# Reading a nanobody's interface with a bacterial transporter

The binder, a nanobody, covers a patch of strands and loops on a transporter from Pseudomonadota, where charged side chains lie among nonpolar ones. All structures and outcomes here come from prediction rather than measurement, and real binding may differ.

Target sequence: MRFRSLVGMGILSSWAVVTVAHAAPRFTLGNVPSYYQGTFGTGSHINIFYDATYFQFRNRDLRLKLMVPYISVSGLPQGARLTGGGIVHRPGTTQTQNSASGLGDIWLSAHYTVYQRTGLLPAVVPYAKVKLGTASATNGLGTGRNDYEIGVGLDETIGTRIFPFAHLGYRFVGNPAGGNLHNIWTYDMGSSFVATPRNILTAMFSGSESEQPGYAGPADIVFAWNYNVTRAGSGIQLYADKGLSNGSANYGVGLGAQIVF

Starting binder: QVQLQESGGGLVQPGGSLRLSCAASGRRLSILYMSWFRQAPGKEREFVATASWFDDRTFYADSVQGRFTVSRDNAKNTVYLQMNSLKPEDTAVYYCAITVLAEGGDLQDYWGQGTQVTVSS

The predicted pose of the binder on its target:
């Protein structure tokens, strides 16, 4: 691709280290429309269209991501609201709201990778995330409040093809006025498999506690296929999501594309 | 930290040959490709050749096809560029690059410092 980044210089100073290779800064713009169907523990049949547009910066060790979703939801129980990973609702409500669409909650994240000196130990990845309460609370698309998450990941390489990973986080959940949401543990674990440099397969178990006391949190298994069209990593993704808990969707699917420059 | 050690550049007469090498070292590496690029004065950096790390596939720019051969030694994490029938137009700084699978499943390139190749009578 002819379009080189305007930040094509990788000036990085390291203390007294000779001949250290540098990673050129990379920018990614992507879009991953997805569809989820299920009850999410509410007793209502809910359909969610979630169209995430993201922008990412990466250098050697740091990864920064901005994600802006558009959401369309139908079948949401009256008074229910989408949260950062689930749906909070009032027990016993059978009336549904009209369909709603609009800007979802914007996410920001930072990940920093610390490689261990011994090659047998996994990389340690401290991270932070912010959910901005930008979605309409009136329409049930969000809570109107910010969430903050900190956590740590582990990232490993087995041979040349298998890349296991795990994350554990703690999310400080913003409570709306009169709300009763609590802070939650979040987790995922899985592995990527490099079948070829163009074809990367991922299987992952992902979940959290429920933000709503007394309810089951989401727990899902995800399978993803990433096809790299370019050597830089521009390409497409297809994924399927199967809910494993009452707090999850029954299933989800996503199809995305990204451009790396 | 990742380190790339390039070698083999120099001054050569037209029609001559050079062999470049690039060894990657450091922490555990998840190499997918090793590649050569070049940049002549006043020009944009251009692709030269790539060796795949998973099979024997190689890829070449049209301008070097048939004259340059890329090869690899997986045990040493090393790529080689055999440059034959060199022309003055091949004068450039030659850069080694590796492409790895980074945290979060992204592809990431690491670049060497470059080695000068000058073809002059």
């Amino acid at each position: 691709m002819r379009f080189r980044s305007l930040v094509g210089m990788g000036i990085l100073s390291s203390w007294a280290v000779v001949t250290v290779a540098h990673a050129a800064p990379r920018f990614t713009l992507g879009n991953v429309p997805s569809y989820y169907q299920g009850t999410f523990g509410t007793g209502s049949h809910i359909n969610i269209f979630y169209d995430a547009t993201y922008f990412q910066f990466r250098n050697r060790d740091l990864r920064l991501k901005l994600m802006v979703p558009y959401i369309s939801v139908s079948g949401l129980p009256q008074g229910a609201r989408l949260t950062g990973g689930g749906i909070v609702h009032r027990p016993g409500t059978t009336q549904t709201q009209n369909s709603a669409s609009g800007l979802g909650d914007i996410w920001l994240s930072a990940h920093y990778t610390v490689y261990q000196r011994t090659g047998l130990l996994p990389a340690v990845v401290p991270y932070a995330k912010v959910k901005l309460g930008t979605a309409s609370a009136t329409n049930g698309l969000g809570t109107g409040r910010n969430d903050y998450e900190i956590g740590v990941g582990l990232d490993e390489t087995i041979g040349t093809r298998i890349f296991p990973f795990a994350h554990l986080g703690y999310r400080f959940v913003g409570n709306p006025a009169g709300g009763n949401l609590h802070n939650i543990w979040t987790y995922d674990m899985g592995s990527s498999f490099v079948a070829t440099p163009r074809n990367i397969l991922t299987a992952m178990f992902s979940g959290s506690e429920s933000e709503q006391p007394g309810y089951a949190g989401p727990a899902d298994i995800v399978f993803a296929w990433n096809y790299n069209v370019t050597r830089a990593g521009s390409g497409i993704q297809l994924y399927a999501d199967k809910g494993l808990s009452n707090g999850s969707a029954n299933y989800g699917v996503g199809l995305g594309a990204q451009i790396v420059f | 930290q990742v380190q790339l050690q390039e070698s083999g550049g120099g001054l050569v007469q037209p029609g001559g040959s050079l062999r470049l090498s690039c060894a990657a070292s450091g922490r555990r590496l998840s190499i997918l490709y090793m590649s050569w690029f070049r940049q002549a004065p006043g020009k944009e950096r251009e692709f030269v050749a790539t060796a795949s790390w998973f099979d024997d596939r190689t890829f070449y720019a049209d301008s070097v096809q048939g004259r340059f051969t890329v090869s690899r030694d997986n045990a040493k994490n090393t790529v080689y560029l055999q440059m034959n029938s060199l022309k003055p137009e091949d004068t450039a700084v030659y850069y080694c690059a590796i492409t790895v699978l980074a945290e979060g499943g992204d592809l990431q390139d690491y670049w060497g410092q470059g080695t000068q190749v000058t073809v002059s009578s």

Numbering runs sequentially along each chain, not by an antibody scheme. Each trial mutates the template, the best design so far, and is compared with it.

## The binding loops around target R231

Problem 1. Is the variant with A102→V and L107→N, both in CDR3, predicted to bind worse than the template?

Solution. No, better, and it becomes the template. V102 rests against target R58, which alanine only grazes. N107 keeps leucine's contacts with target A232 and G233 and adds a hydrogen bond to the R231 backbone. Either the added bulk or the polar amide could be responsible.

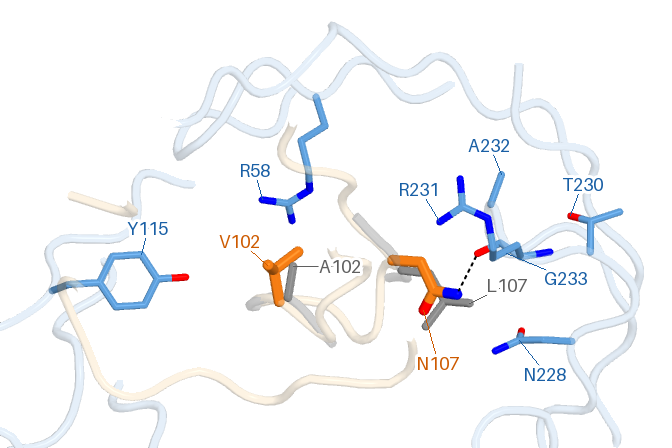
L107→N and A102→V near target R58, R231, A232 and G233, with old side chains gray, new ones orange and target residues blue. These views use one predicted model apiece and draw its polar contacts as dashes; only those that persist from model to model count as bonds in the text.

Problem 2. Tighter or looser predicted binding after S35→L in CDR1 and N107→Y in CDR3?

Solution. Far looser, so the template stays. The variant finds no reliable placement. Binder S35 only brushes target R231, while N107 hydrogen-bonds to its backbone. Larger side chains may crowd this spot, but neither mutation can be singled out.

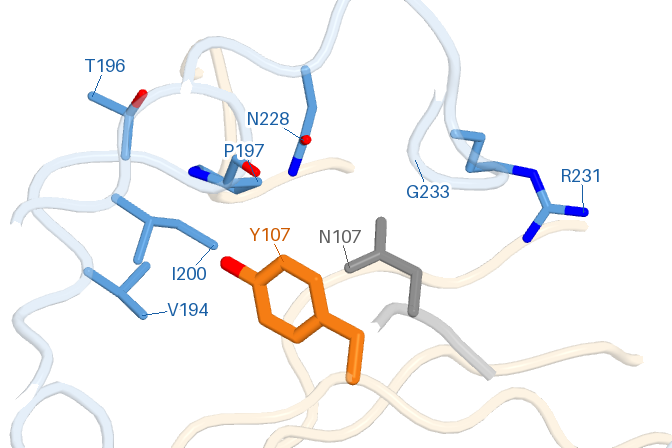
N107→Y laid onto the earlier pose, near target I200, N228, R231 and G233.

Problem 3. Do Y33→F in CDR1 and R57→E in CDR2 improve the modelled fit?

Solution. Yes, predicted binding improves, and both are carried forward. F33 lies against target P197 and R231 just as tyrosine does. Binder R57 has no lasting contact, whereas E57 forms a salt bridge with target R198. That charge match is the likelier cause, though it is not tested alone.

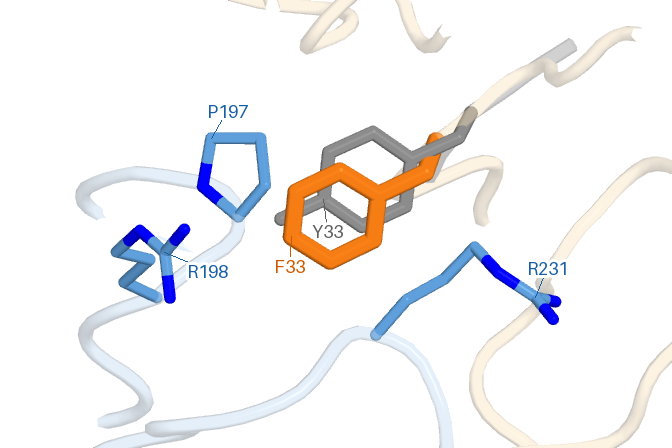
Y33→F beside target P197, R198 and R231.

## CDR3 and the target's strands

Problem 4. Does E103→L in CDR3 make the nanobody a better predicted binder?

Solution. No, a worse one, and it is dropped. Binder E103 forms salt bridges with target R58 and R63, which leucine cannot do. The pose shifts, leaving L103 against target V17, D155, E156 and F163. The acid appears to anchor the loop.

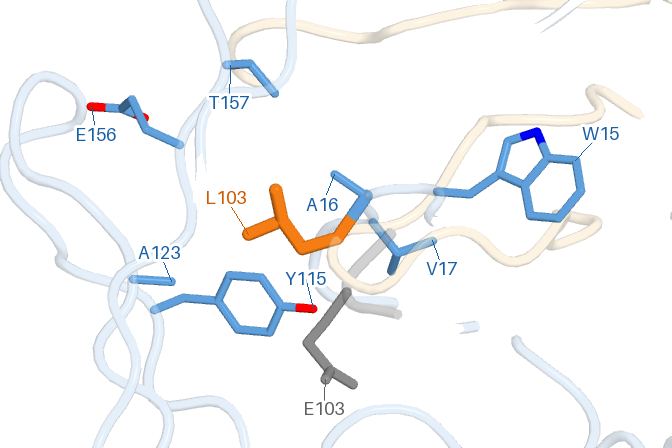
E103→L with target A16, V17 and E156.

Problem 5. Is the variant with E103→K and N107→Q, both in CDR3, expected to bind worse?

Solution. Yes, far worse, so the template stands. K103 touches target D155 but loses the bridges to R58 and R63, which would plausibly repel it. The longer Q107 lacks asparagine's hydrogen bonds to target R26, N228 and R231. Both losses may contribute.

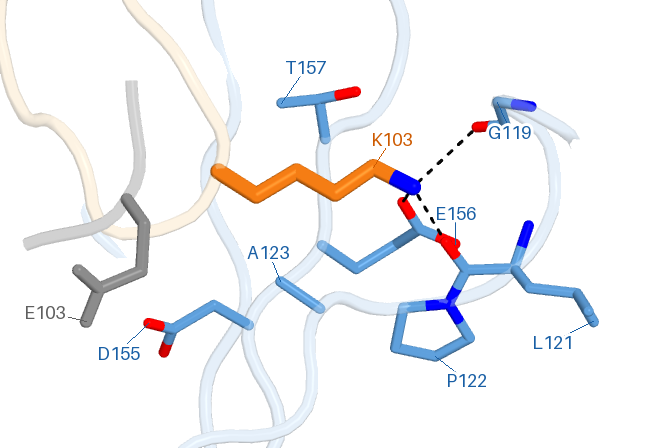
E103→K, with the old binder laid onto the new pose, near target D155, E156 and T157.

Problem 6. Tighter or looser predicted binding after Q108→L in CDR3?

Solution. Neither, really, and Q108 stays. Glutamine touches target A23 and hydrogen-bonds to the A24 backbone. Leucine gives up that bond but lies against A23, N59 and R60, apparently an even trade.

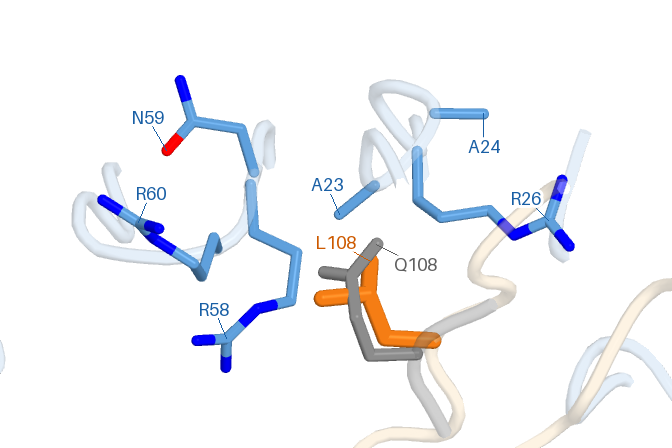
Q108→L among target A23, A24, N59 and R60.

Problem 7. Do L101→E and G104→T in CDR3 improve the modelled complementarity?

Solution. No, predicted binding worsens sharply, and both are discarded. No dependable pose emerges. Binder L101 leans on target F163, an unpromising neighbour for a charge. G104 skims target R58, R63 and D155, where threonine might crowd or stiffen the loop. Either could be at fault.

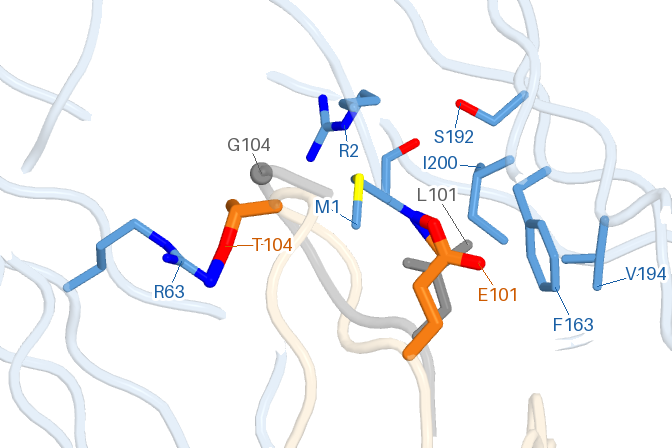
G104→T and L101→E near target R63, F163 and V194.

## The target surface around F163 and V194, and the end of CDR3

Problem 8. Do L32→W in CDR1 and D109→Y in CDR3 raise predicted binding?

Solution. No, it falls steeply, and the template is kept. The variant cannot be placed with confidence. Binder L32 sits against target V194 and P197, where tryptophan may be too large. Tyrosine also removes the charge that pairs D109 with target R231.

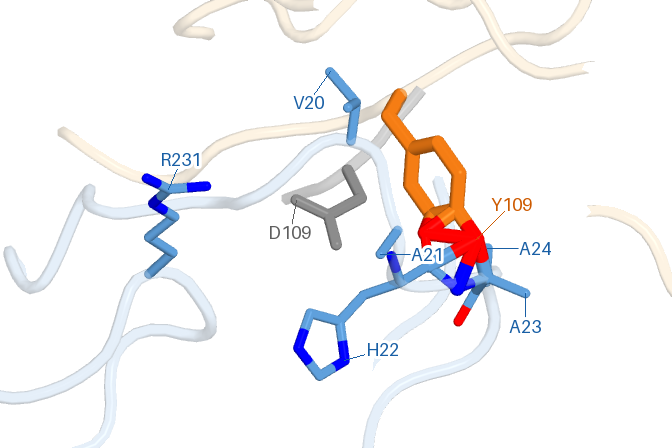
D109→Y near target A21, A23 and R231.

Problem 9. Is the variant with L32→I in CDR1 and Y110→H in CDR3 a worse predicted binder?

Solution. Yes, it is worse and is set aside. I32 keeps leucine's contacts with target V194 and P197. Binder Y110 covers target A21 and A23, whereas the smaller H110 has no stable partner. This points to position 110, although isoleucine's different branching may also matter.

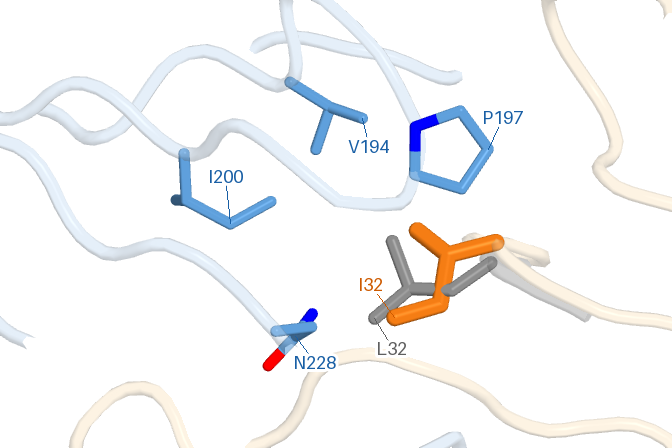
L32→I beside target V194 and P197.

Problem 10. Tighter or looser predicted binding after S30→I in CDR1?

Solution. Tighter, and this becomes the template. Serine scarcely reaches target T157, T160 and F163. Isoleucine nestles against these as well as R161 and I162. The gain belongs to this mutation alone, probably because a nonpolar side chain fills underused space.

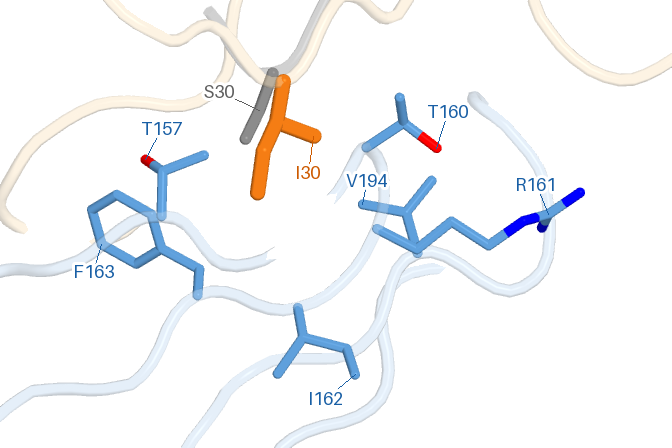
S30→I among target T157, T160, R161, I162 and F163.

Problem 11. Do I30→S in CDR1 and F54→L in CDR2 improve the modelled fit?

Solution. No, predicted binding worsens, so I30 and F54 remain. Of isoleucine's partners, S30 keeps only target F163. L54 still meets target R161, V194 and P197 but loses the ring's contact with T160. Undoing the previous gain could be explanation enough.

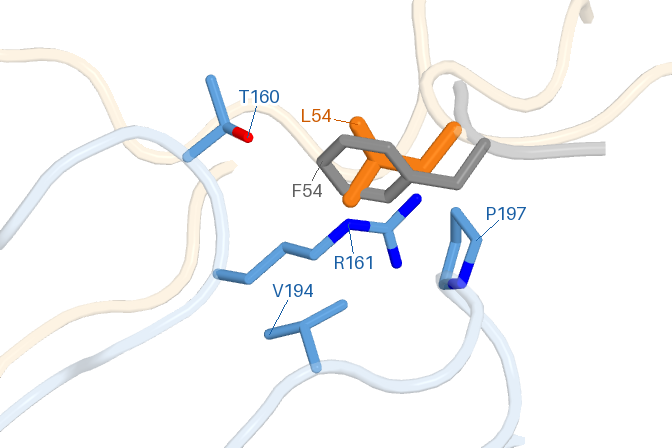
F54→L near target T160, R161, V194 and P197.

## The target loops around P197 and R231

Problem 12. Do S35→D in CDR1 and D55→E in CDR2 give a better predicted binder?

Solution. No, a worse one, and neither is kept. D35 turns serine's glancing contact with target R231 into a salt bridge, and E55 reaches T196, which aspartate only skims. However, binder E57 loses its bridge to target R198, and framework F37 loses contact with R231. The new contacts seem to cost more than they bring.

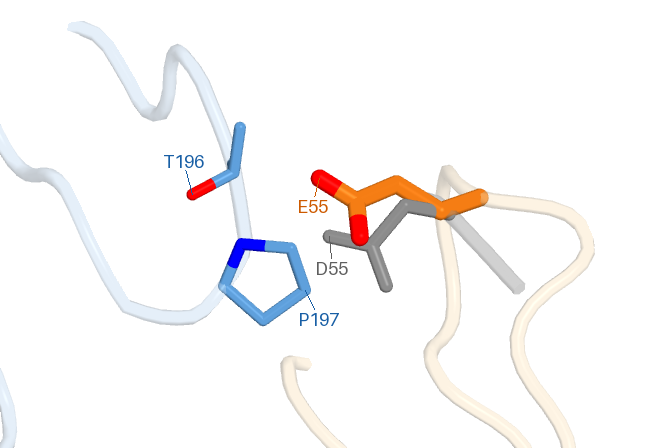
D55→E beside target T196 and P197.

Problem 13. Is the variant with F33→T in CDR1 and E57→Q in CDR2 expected to bind worse?

Solution. Yes, far worse, leaving the template unchanged. Its placement is uncertain. Threonine removes the ring lying against target P197 and R231, and glutamine removes the charge paired with R198. Their separate costs are unknown.

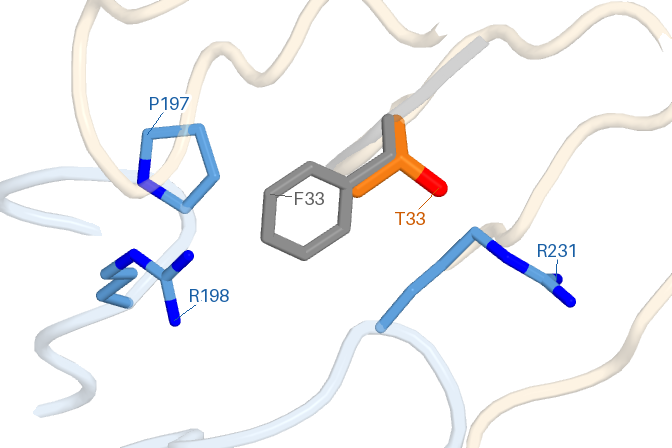
F33→T laid onto the earlier pose, near target P197, R198 and R231.

Problem 14. Tighter or looser predicted binding after F54→L in CDR2 and D109→E in CDR3?

Solution. About the same, so the template stays. L54 again loses only target T160. E109 keeps the salt bridge to target R231 and gains a backbone hydrogen bond with A24, while the bridge to R26 passes to binder D106. Both mutations seem tolerated, which suggests that I30→S drives the loss in trial 11.

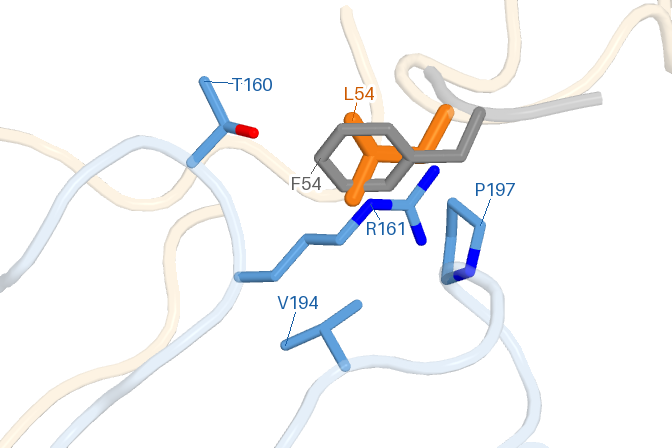
F54→L with target T160, R161, V194 and P197.

## The whole interface

The best design comes from trial 10 and carries S30→I, Y33→F, R57→E, A102→V and L107→N. It is predicted to bind far better than the starting nanobody, with a confidently modelled interface.

Final binder: QVQLQESGGGLVQPGGSLRLSCAASGRRLIILFMSWFRQAPGKEREFVATASWFDDETFYADSVQGRFTVSRDNAKNTVYLQMNSLKPEDTAVYYCAITVLVEGGDNQDYWGQGTQVTVSS

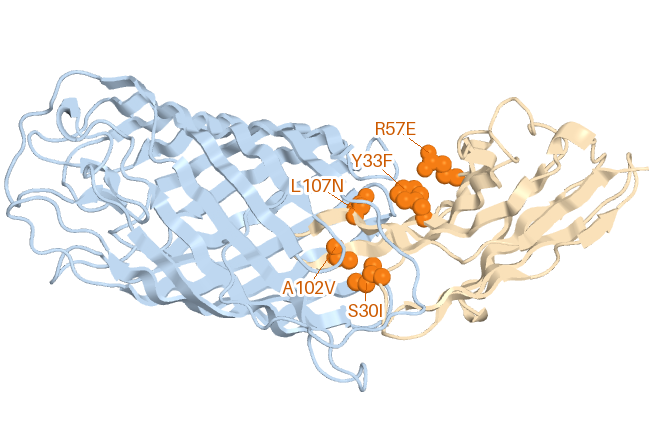
The final complex, with the target pale blue, the binder pale orange and side chains that differ from the start as orange spheres.

The predictions favor acids facing the target's arginines: binder E103 at R58 and R63, E57 at R198, and aspartate or glutamate at 109 by R231. They also favor nonpolar cover, with binder I30 and L101 by target F163, L32 and phenylalanine or leucine at 54 by V194 and P197, and an aromatic ring at 33. In CDR3, the preferred design has V102 against target R58, a compact, hydrogen-bonding N107 and Y110 over target A21, while position 108 accepts glutamine or leucine.

The clearest things to avoid are losing the acid at binder position 103 and shrinking I30 to serine. Paired mutations also caution against much larger residues at 32 or 107, a charge at 101, replacing G104 or S35, and stripping the ring from 33 along with the acid from 57.